Engineer: What is the target?

Analyst: It is a bacterial DNA-binding domain of the excisionase family. The site is a helical stretch rich in arginine, together with residues near the C-terminus.

Engineer: Here is the target sequence: MNDGLNVTQKKERQSFGTSGHEEKNRVSRMVPRIGMTIDETADYTGIGRTTLRHLIRSGKIPTLKIGRKTIIRVDTMEYFLKINEGLNLLDNDEVRAVK

The starting binder is an antibody Fv: VH: EVQLQESGPSLVKPSQTLSLTCSVTGDSIDDHLWSWIRKFPGNKLEYMGYINYQGGAYYHPSLKSRISITRDTSKNQYYLQLNSVTTEDTATYYCARFDGSYWGQGTSVTVSS VL: DIVLTQSPATLSVTPGDSVSLSCRASQSIEDDLHWYQQKSHESPRLLIKYAKTLVSGIPSRFSGSGSGTDFTLSINSVETEDFGMYFCQQQFDDPWTFGGGTKLEIK

Structure prediction before any mutation:
Amino acid sequence: MNDGLNVTQKKERQSFGTSGHEEKNRVSRMVPRIGMTIDETADYTGIGRTTLRHLIRSGKIPTLKIGRKTIIRVDTMEYFLKINEGLNLLDNDEVRAVK
Amino acid sequence: EVQLQESGPSLVKPSQTLSLTCSVTGDSIDDHLWSWIRKFPGNKLEYMGYINYQGGAYYHPSLKSRISITRDTSKNQYYLQLNSVTTEDTATYYCARFDGSYWGQGTSVTVSS
Amino acid sequence: DIVLTQSPATLSVTPGDSVSLSCRASQSIEDDLHWYQQKSHESPRLLIKYAKTLVSGIPSRFSGSGSGTDFTLSINSVETEDFGMYFCQQQFDDPWTFGGGTKLEIK
């Protein structure tokens, strides 16, 4: 799998309110993000982009492809962090893979 | 000690299907991702694809229509199937662990009538 | 496709010489460049991962440098067992590709 950085998108998205109408209770539902680019994963987790790419290449973090873009699920990363609590993520031999 | 060994025919006729087996010892194939790579005459290497933890596979785009990588965890083996071969598929075929740390010895396959 | 161009195609040296092998990518691949050695009738052996990280068990006379598009594998004081083919490889973008190789041979 190609897990390179050629599809990095570093954006903080802001939702603005409605079209200027004063409507009580027409709050837009925010759909939680469930898939992330590598850059978004770095922002979300605090793990450097380079470290994430290395973890992906060693098979520790599963990914999805949308065309050529690499996507990592939020639940994957949250579980990855949980099962590796207390471990040094730079010590590849001790890092536990998400299967 | 992790060891990988390719097996299969050394001669396949054009239009037939090439089928290779990689037998893994010293490691469980459930615990890693596994790859197929080939080297053509003239020392050109091509990454063919790999199989993930769930048995899903990734394939080189140019091979996608005729390649299949599968596994049998009970035998600790994974497989390459390449359909509709031509003489341009003549190569040495390697199985390897995804991280590049362990490779089989390679098996030479000639496609010839 | 990302093309990896290795140079020179052949490098003839005497044991004890120090050498540098070049790999140039057609676009930036950041640090996603890995070096393999392949001796005659053997399988590839991973030497360097991520441009600069020496693989465990590989002699310290091997080192890697570079990032972006220009990468170098260096061998300090070549030994007789070092002769063979050297390939660079990238997994930055589909399809994953290898360089054409550099043959290191005895002068």
């Amino acid at each position: 799998m190609n897990d390179g950085l050629n599809v990095t998108q570093k954006k903080e998205r802001q939702s603005f309110g409605t079209s200027g109408h004063e409507e009580k209770n027409r709050v837009s539902r925010m759909v939680p993000r469930i898939g992330m680019t590598i850059d978004e994963t770095a922002d979300y987790t605090g793990i450097g982009r380079t470290t994430l790419r290395h973890l992906i290449r060693s098979g520790k973090i599963p990914t999805l492809k949308i065309g050529r873009k690499t996507i990592i699920r939020v639940d994957t990363m949250e579980y990855f962090l949980k099962i590796n609590e207390g471990l040094n993520l730079l010590d590849n031999d001790e890092v536990r893979a998400v299967k | 000690e992790v060891q990988l060994q390719e097996s299969g025919p050394s001669l396949v006729k054009p239009s037939q299907t090439l089928s290779l087996t990689c037998s893994v010892t010293g490691d469980s194939i459930d615990d890693h991702l596994w790859s197929w790579i080939r080297k053509f005459p003239g020392n050109k290497l091509e990454y063919m694809g790999y199989i993930n933890y769930q048995g899903g596979a990734y394939y080189h785009p140019s091979l996608k229509s005729r390649i299949s990588i599968t596994r049998d965890t009970s035998k600790n083996q994974y497989y390459l199937q390449l359909n509709s071969v031509t003489t341009e598929d003549t190569a040495t075929y390697y199985c390897a662990r995804f991280d590049g740390s362990y490779w089989g010895q390679g098996t030479s396959v000639t496609v010839s009538s | 496709d990302i093309v990896l161009t290795q140079s020179p195609a052949t490098l003839s040296v005497t044991p004890g010489d120090s050498v540098s092998l070049s790999c140039r990518a057609s676009q930036s691949i950041e640090d996603d460049l890995h070096w393999y050695q392949q001796k005659s009738h053997e399988s590839p052996r991973l030497l360097i991962k991520y441009a600069k990280t020496l693989v465990s068990g590989i002699p310290s006379r091997f080192s890697g440098s570079g990032s972006g598009t220009d990468f170098t594998l260096s061998i300090n004081s070549v030994e007789t067992e070092d002769f063979g083919m050297y390939f660079c490889q990238q997994q930055f973008d589909d399809p994953w590709t290898f360089g054409g190789g550099t043959k290191l041979e005895i002068k």

Numbering runs sequentially along each chain. How do they meet?

Analyst: Light CDR-L1 offers acidic side chains to target R49 and R53, light Y50 lies against target H54 and R57, and CDR-L3 reaches target R57, K65 and R68. The heavy chain meets target R57, G59 and the terminal K99. All structures and outcomes here are computed predictions, not measurements. Each trial is compared with the incumbent, the best design so far.

Engineer: What does light Q91L+F92D do in CDR-L3?

Analyst: It ranks better and becomes the incumbent. Q91 hydrogen-bonded to target R57 and lay against it, while F92 had no lasting contact. In a shifted pose, L91 and D92 both bond to R57 through their backbones, and light Y50 gains a hydrogen bond to target S58. An acid plausibly suits this basic surface, but neither substitution can be credited alone.

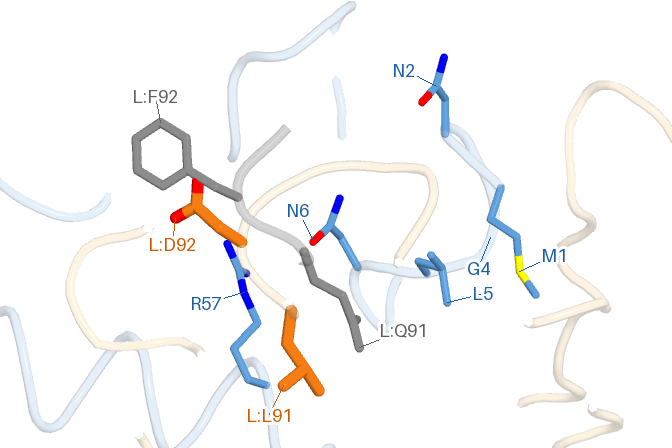
Light Q91L+F92D near target R57, with old side chains gray, new ones orange and target residues blue. Only one of the repeated predictions is pictured each time, with dashes for its possible hydrogen bonds; the discussion ignores those that don't recur across predictions.

Engineer: And heavy Y53F, in CDR-H2?

Analyst: The ranking holds level, so the incumbent stays. Removing the hydroxyl costs a hydrogen bond to the backbone of target G59, but the ring still rests on target A97 and K99 and adds V98. That bond appears dispensable.

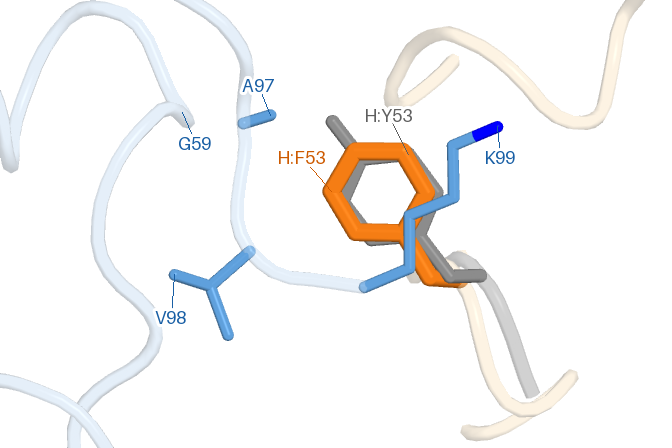
Heavy Y53F with target G59, A97, V98 and K99.

Engineer: What about heavy Y59D, in the same loop?

Analyst: It ranks about the same and is not kept. The tyrosine only grazed target M1, and the aspartate finds no regular partner, although the pose moves.

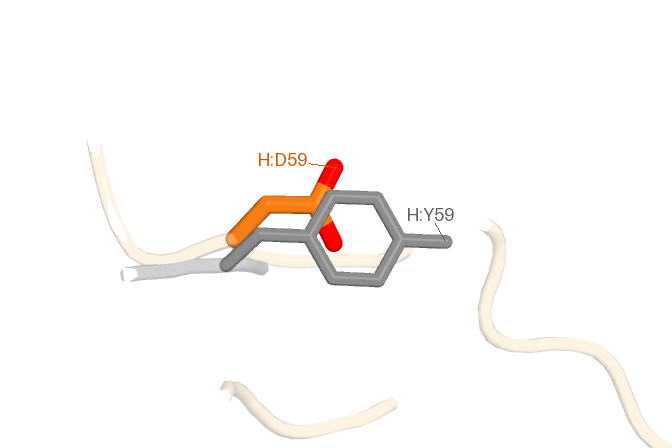
Heavy Y59D, with no target residue close enough to draw.

Engineer: How does light W96R fare in CDR-L3?

Analyst: Predicted affinity rises, and this is the new incumbent. The tryptophan merely brushed target M1 and R57, whereas the arginine hydrogen-bonds to the R57 backbone. As the binder resettles, light D32 comes against R57 and light D92 forms a salt bridge with it. A long hydrogen-bond donor can apparently serve even beside a positive residue, by reaching its backbone.

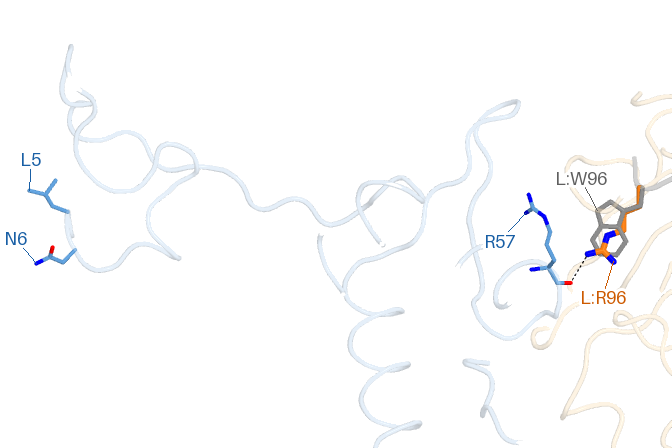
Light W96R with target L5, N6 and R57.

Engineer: What happens with light Y50L+D94N?

Analyst: It ranks far worse and is dropped. In CDR-L2, Y50 lay against target H54 and R57 and hydrogen-bonded to S58 and the H54 backbone. Leucine touches R53 and H54 but cannot make those side-chain bonds. In CDR-L3, N94 loses the salt bridge to target K65, and elsewhere light D31 lets go of H54. Either substitution could be responsible.

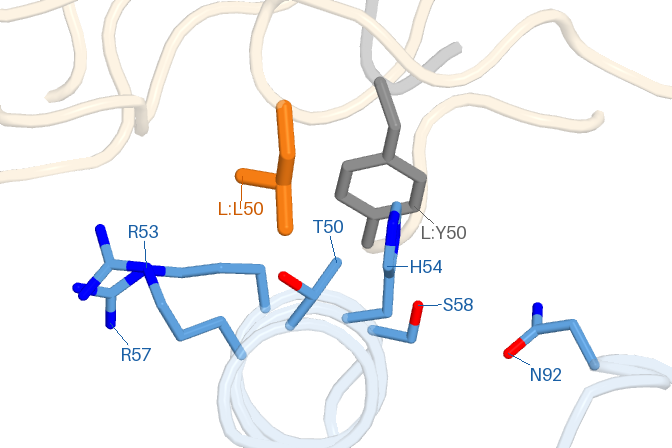
Light Y50L with target R53, H54, R57 and S58.

Engineer: And heavy Y53R + light D31Y?

Analyst: Predicted affinity falls sharply, so the incumbent stands. No reliable bound arrangement emerges, leaving only the old contacts to reason from. Light D31, in CDR-L1, paired with target R53 and hydrogen-bonded to H54, while heavy Y53 lay against target A97 and K99. Losing an acid and adding a positive charge near a lysine could both hurt.

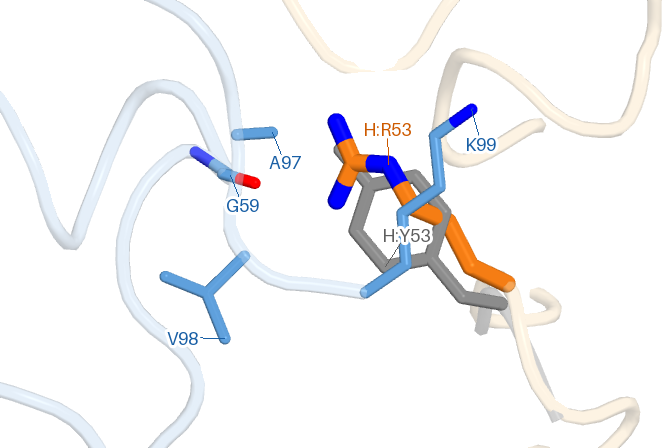
Heavy Y53R laid onto the earlier design's pose, with target G59, A97, V98 and K99.

Engineer: What comes of heavy D30Q + light Y50T?

Analyst: This pair ranks much lower and is set aside. Heavy position 30, in CDR-H1, only skims target K99 with either side chain. The short threonine at light 50 still touches target H54, but loses the hydrogen bonds and the contact with R57. Suspicion falls on the missing tyrosine, though it is not isolated here.

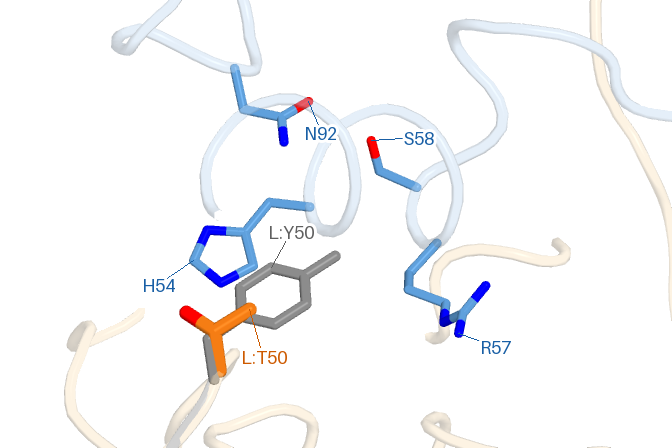
Light Y50T with target H54, R57 and S58.

Engineer: What if light D92F restores the starting phenylalanine?

Analyst: The ranking hardly moves, and D92 stays. Its salt bridge and backbone bond to target R57 give way to a glancing touch, and light D32 also loses hold of R57. Those charge pairs seem to matter less than their appearance suggests.

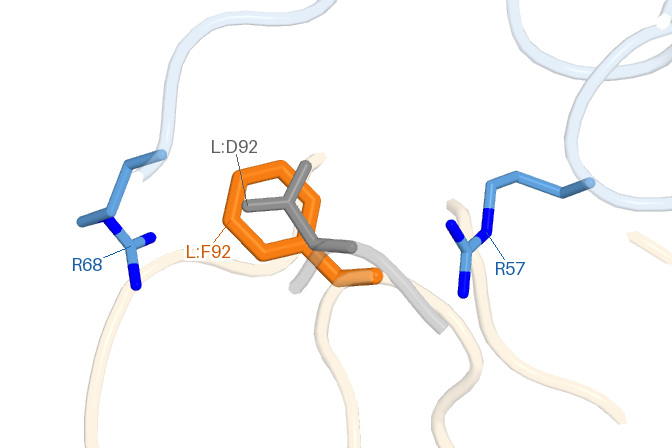
Light D92F with target R57 and R68.

Engineer: And light D92F+R96W together?

Analyst: That ranks worse, so the incumbent remains. F92 keeps a backbone bond to target R57 without the salt bridge, and W96 leans against R57 instead of bonding to its backbone. Since D92F alone is neutral, the decline points to losing R96.

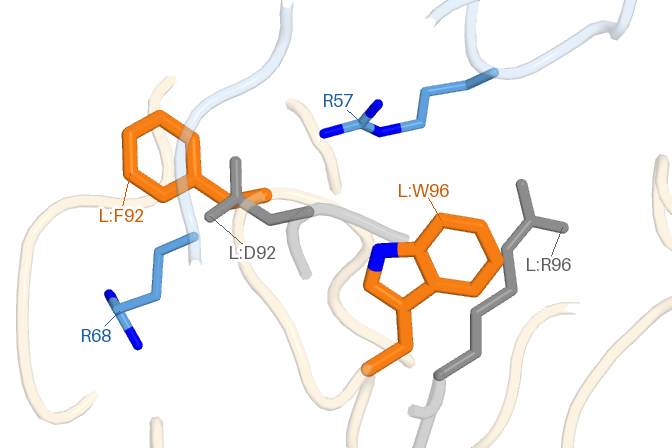
Light D92F+R96W with target R57 and R68.

Engineer: What does light D93N do in that loop?

Analyst: Predicted affinity is essentially unchanged, and the substitution is not adopted. The neutral amide gives up the salt bridge to target R68 and finds nothing else. An exposed charge pair can contribute little because water competes for both partners, which may apply here.

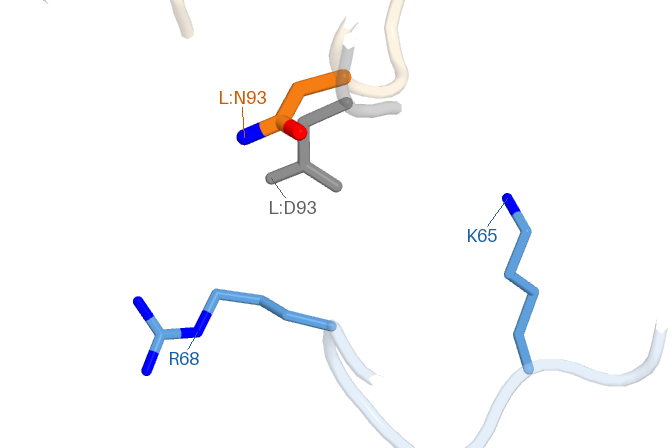
Light D93N with target K65 and R68.

Engineer: And next door, light D94F?

Analyst: It ranks alongside the incumbent, which stays. The salt bridge to target K65 disappears and the ring makes no consistent contact. This suggests that the earlier decline with light Y50L+D94N came mainly from position 50.

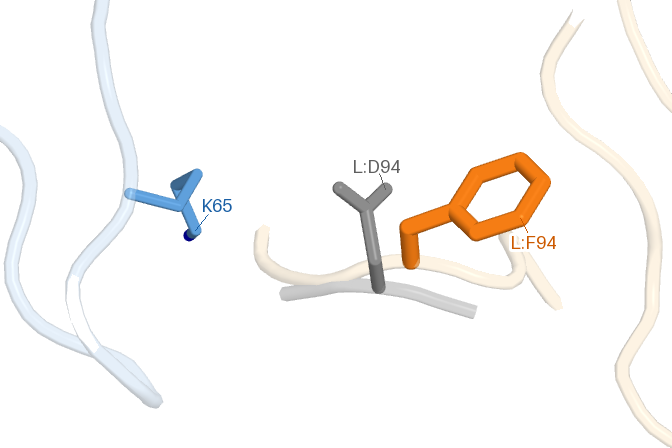
Light D94F with target K65.

Engineer: How about heavy S101R, in CDR-H3?

Analyst: It ranks higher and takes over as incumbent. Neither serine nor arginine holds a stable contact with the target. Elsewhere, light Y50 gains a bond to the backbone of target S58, and light D94 loses target K65. The contacts give no direct explanation for the gain.

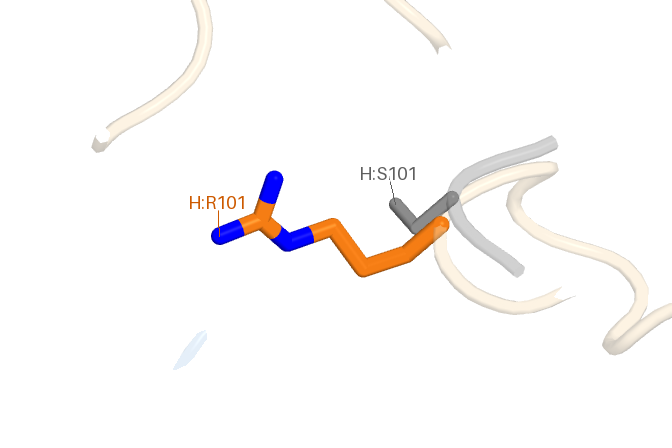
Heavy S101R, with no target residue near enough to draw.

Engineer: What does light Y50V do?

Analyst: Predicted affinity drops steeply, and the tyrosine stays. Valine touches only target H54, giving up R57 and the hydrogen bonds to H54 and S58. Light D31 loses H54 as well. This single substitution isolates the position, and leucine, threonine and valine all appear to lack the tyrosine's combination of a broad ring and a far-reaching hydroxyl.

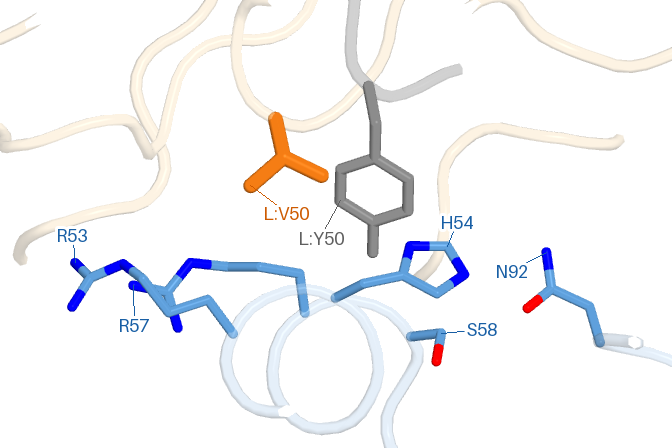
Light Y50V with target R53, H54, R57 and S58.

Engineer: And light Y50D+L91F?

Analyst: It ranks far lower and is discarded. The prediction settles on no dependable pose. Y50 spanned target H54, R57 and S58, and L91 bonded to R57 through its backbone. Losing the tyrosine could account for the result, so the effect of F91 remains unknown.

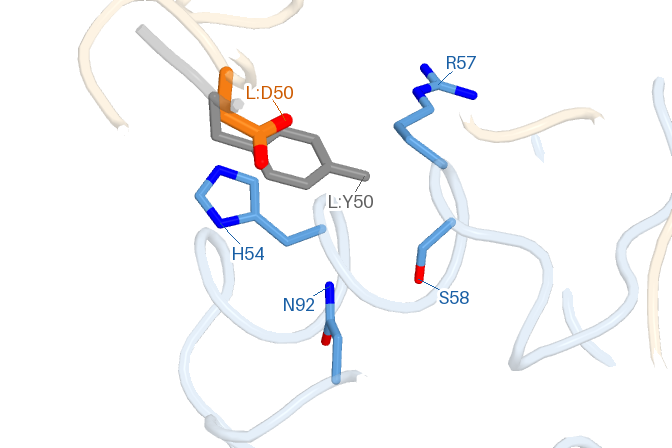
Light Y50D with target H54, R57 and S58.

Engineer: What about light L91S?

Analyst: It ranks worse, so leucine is retained. Serine keeps the backbone bond to target R57, but the binder repositions and light Y50 loses its bonds to target S58. Leucine's bulk may help seat the light chain where the tyrosine can reach them.

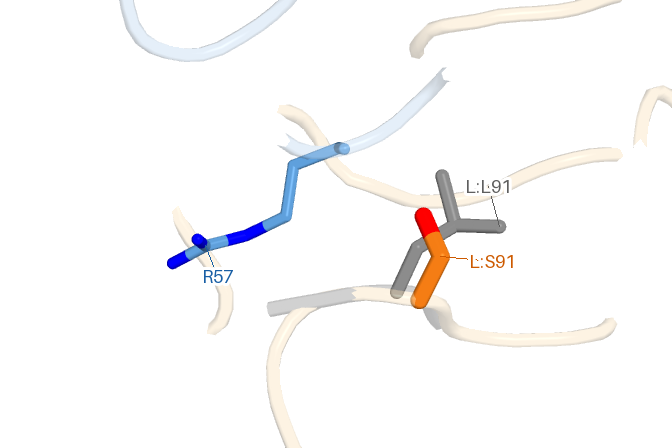
Light L91S with target R57.

Engineer: How does heavy Y53F+G56N fare in CDR-H2?

Analyst: Predicted affinity rises, making it the incumbent. F53 trades the bond to target G59 for contact across A97, V98 and K99, while position 56 stays clear of the target before and after. In the adjusted pose, heavy R101 and light K49 form salt bridges with target D93, and heavy D30 gains a backbone bond to K99. Y53F alone was neutral in an earlier design, so N56 or the combination may matter, but the credit cannot be divided.

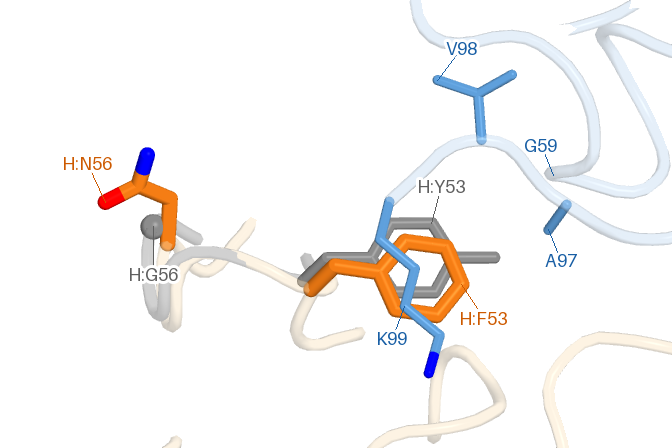
Heavy Y53F+G56N with target G59, A97, V98 and K99.

Engineer: And heavy F53H + light K49T?

Analyst: There is no real change in rank, and the incumbent holds. Histidine keeps only target K99, and the threonine, in the light framework, drops the salt bridge to target D93. The pose moves and heavy D99 gains a hydrogen bond to target N92, which may offset those losses.

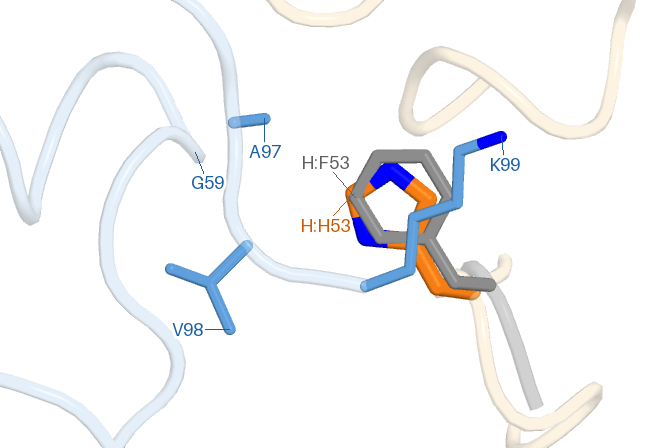
Heavy F53H with target G59, A97, V98 and K99.

Engineer: Which design comes out best overall?

Analyst: It carries heavy Y53F+G56N+S101R and light Q91L+F92D+W96R. It ranks far better than the start, with moderate confidence in its predicted interface.

Its sequence is: VH: EVQLQESGPSLVKPSQTLSLTCSVTGDSIDDHLWSWIRKFPGNKLEYMGYINFQGNAYYHPSLKSRISITRDTSKNQYYLQLNSVTTEDTATYYCARFDGRYWGQGTSVTVSS VL: DIVLTQSPATLSVTPGDSVSLSCRASQSIEDDLHWYQQKSHESPRLLIKYAKTLVSGIPSRFSGSGSGTDFTLSINSVETEDFGMYFCQQLDDDPRTFGGGTKLEIK

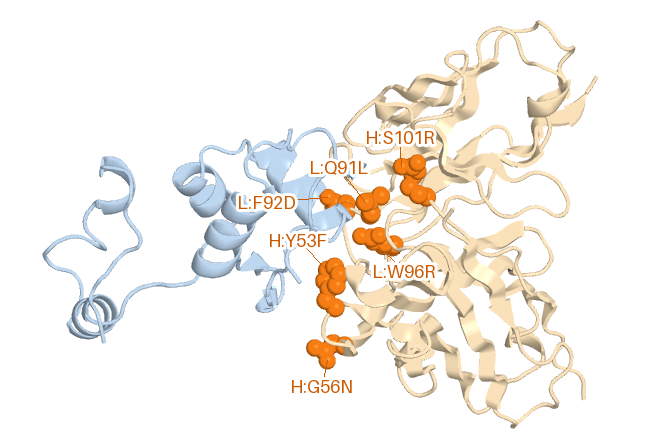
The whole final complex, with the target pale blue, the binder pale orange and side chains that differ from the start as orange spheres.

Engineer: So what does this target want from a binder?

Analyst: The predictions favor an interface centered on target H54, R57 and S58. Tyrosine at light 50 is the clearest preference, supplying both a ring and hydrogen bonds. Around R57, they favor arginine at light 96 to reach the backbone, and leucine over serine at light 91. Acids at light 30 to 32 complement target R49, R53 and R57, though none is tested alone. Those at light 92, 93 and 94 can each be replaced with little effect.

On the heavy chain, the predictions favor arginine at 101, which comes to pair with target D93. They accept a ring at 53 against the target's C-terminus, with the best design combining F53 and N56. They argue against replacing light Y50 with a nonaromatic residue, shrinking light L91 to serine, returning light R96 to tryptophan, or combining heavy R53 with light Y31.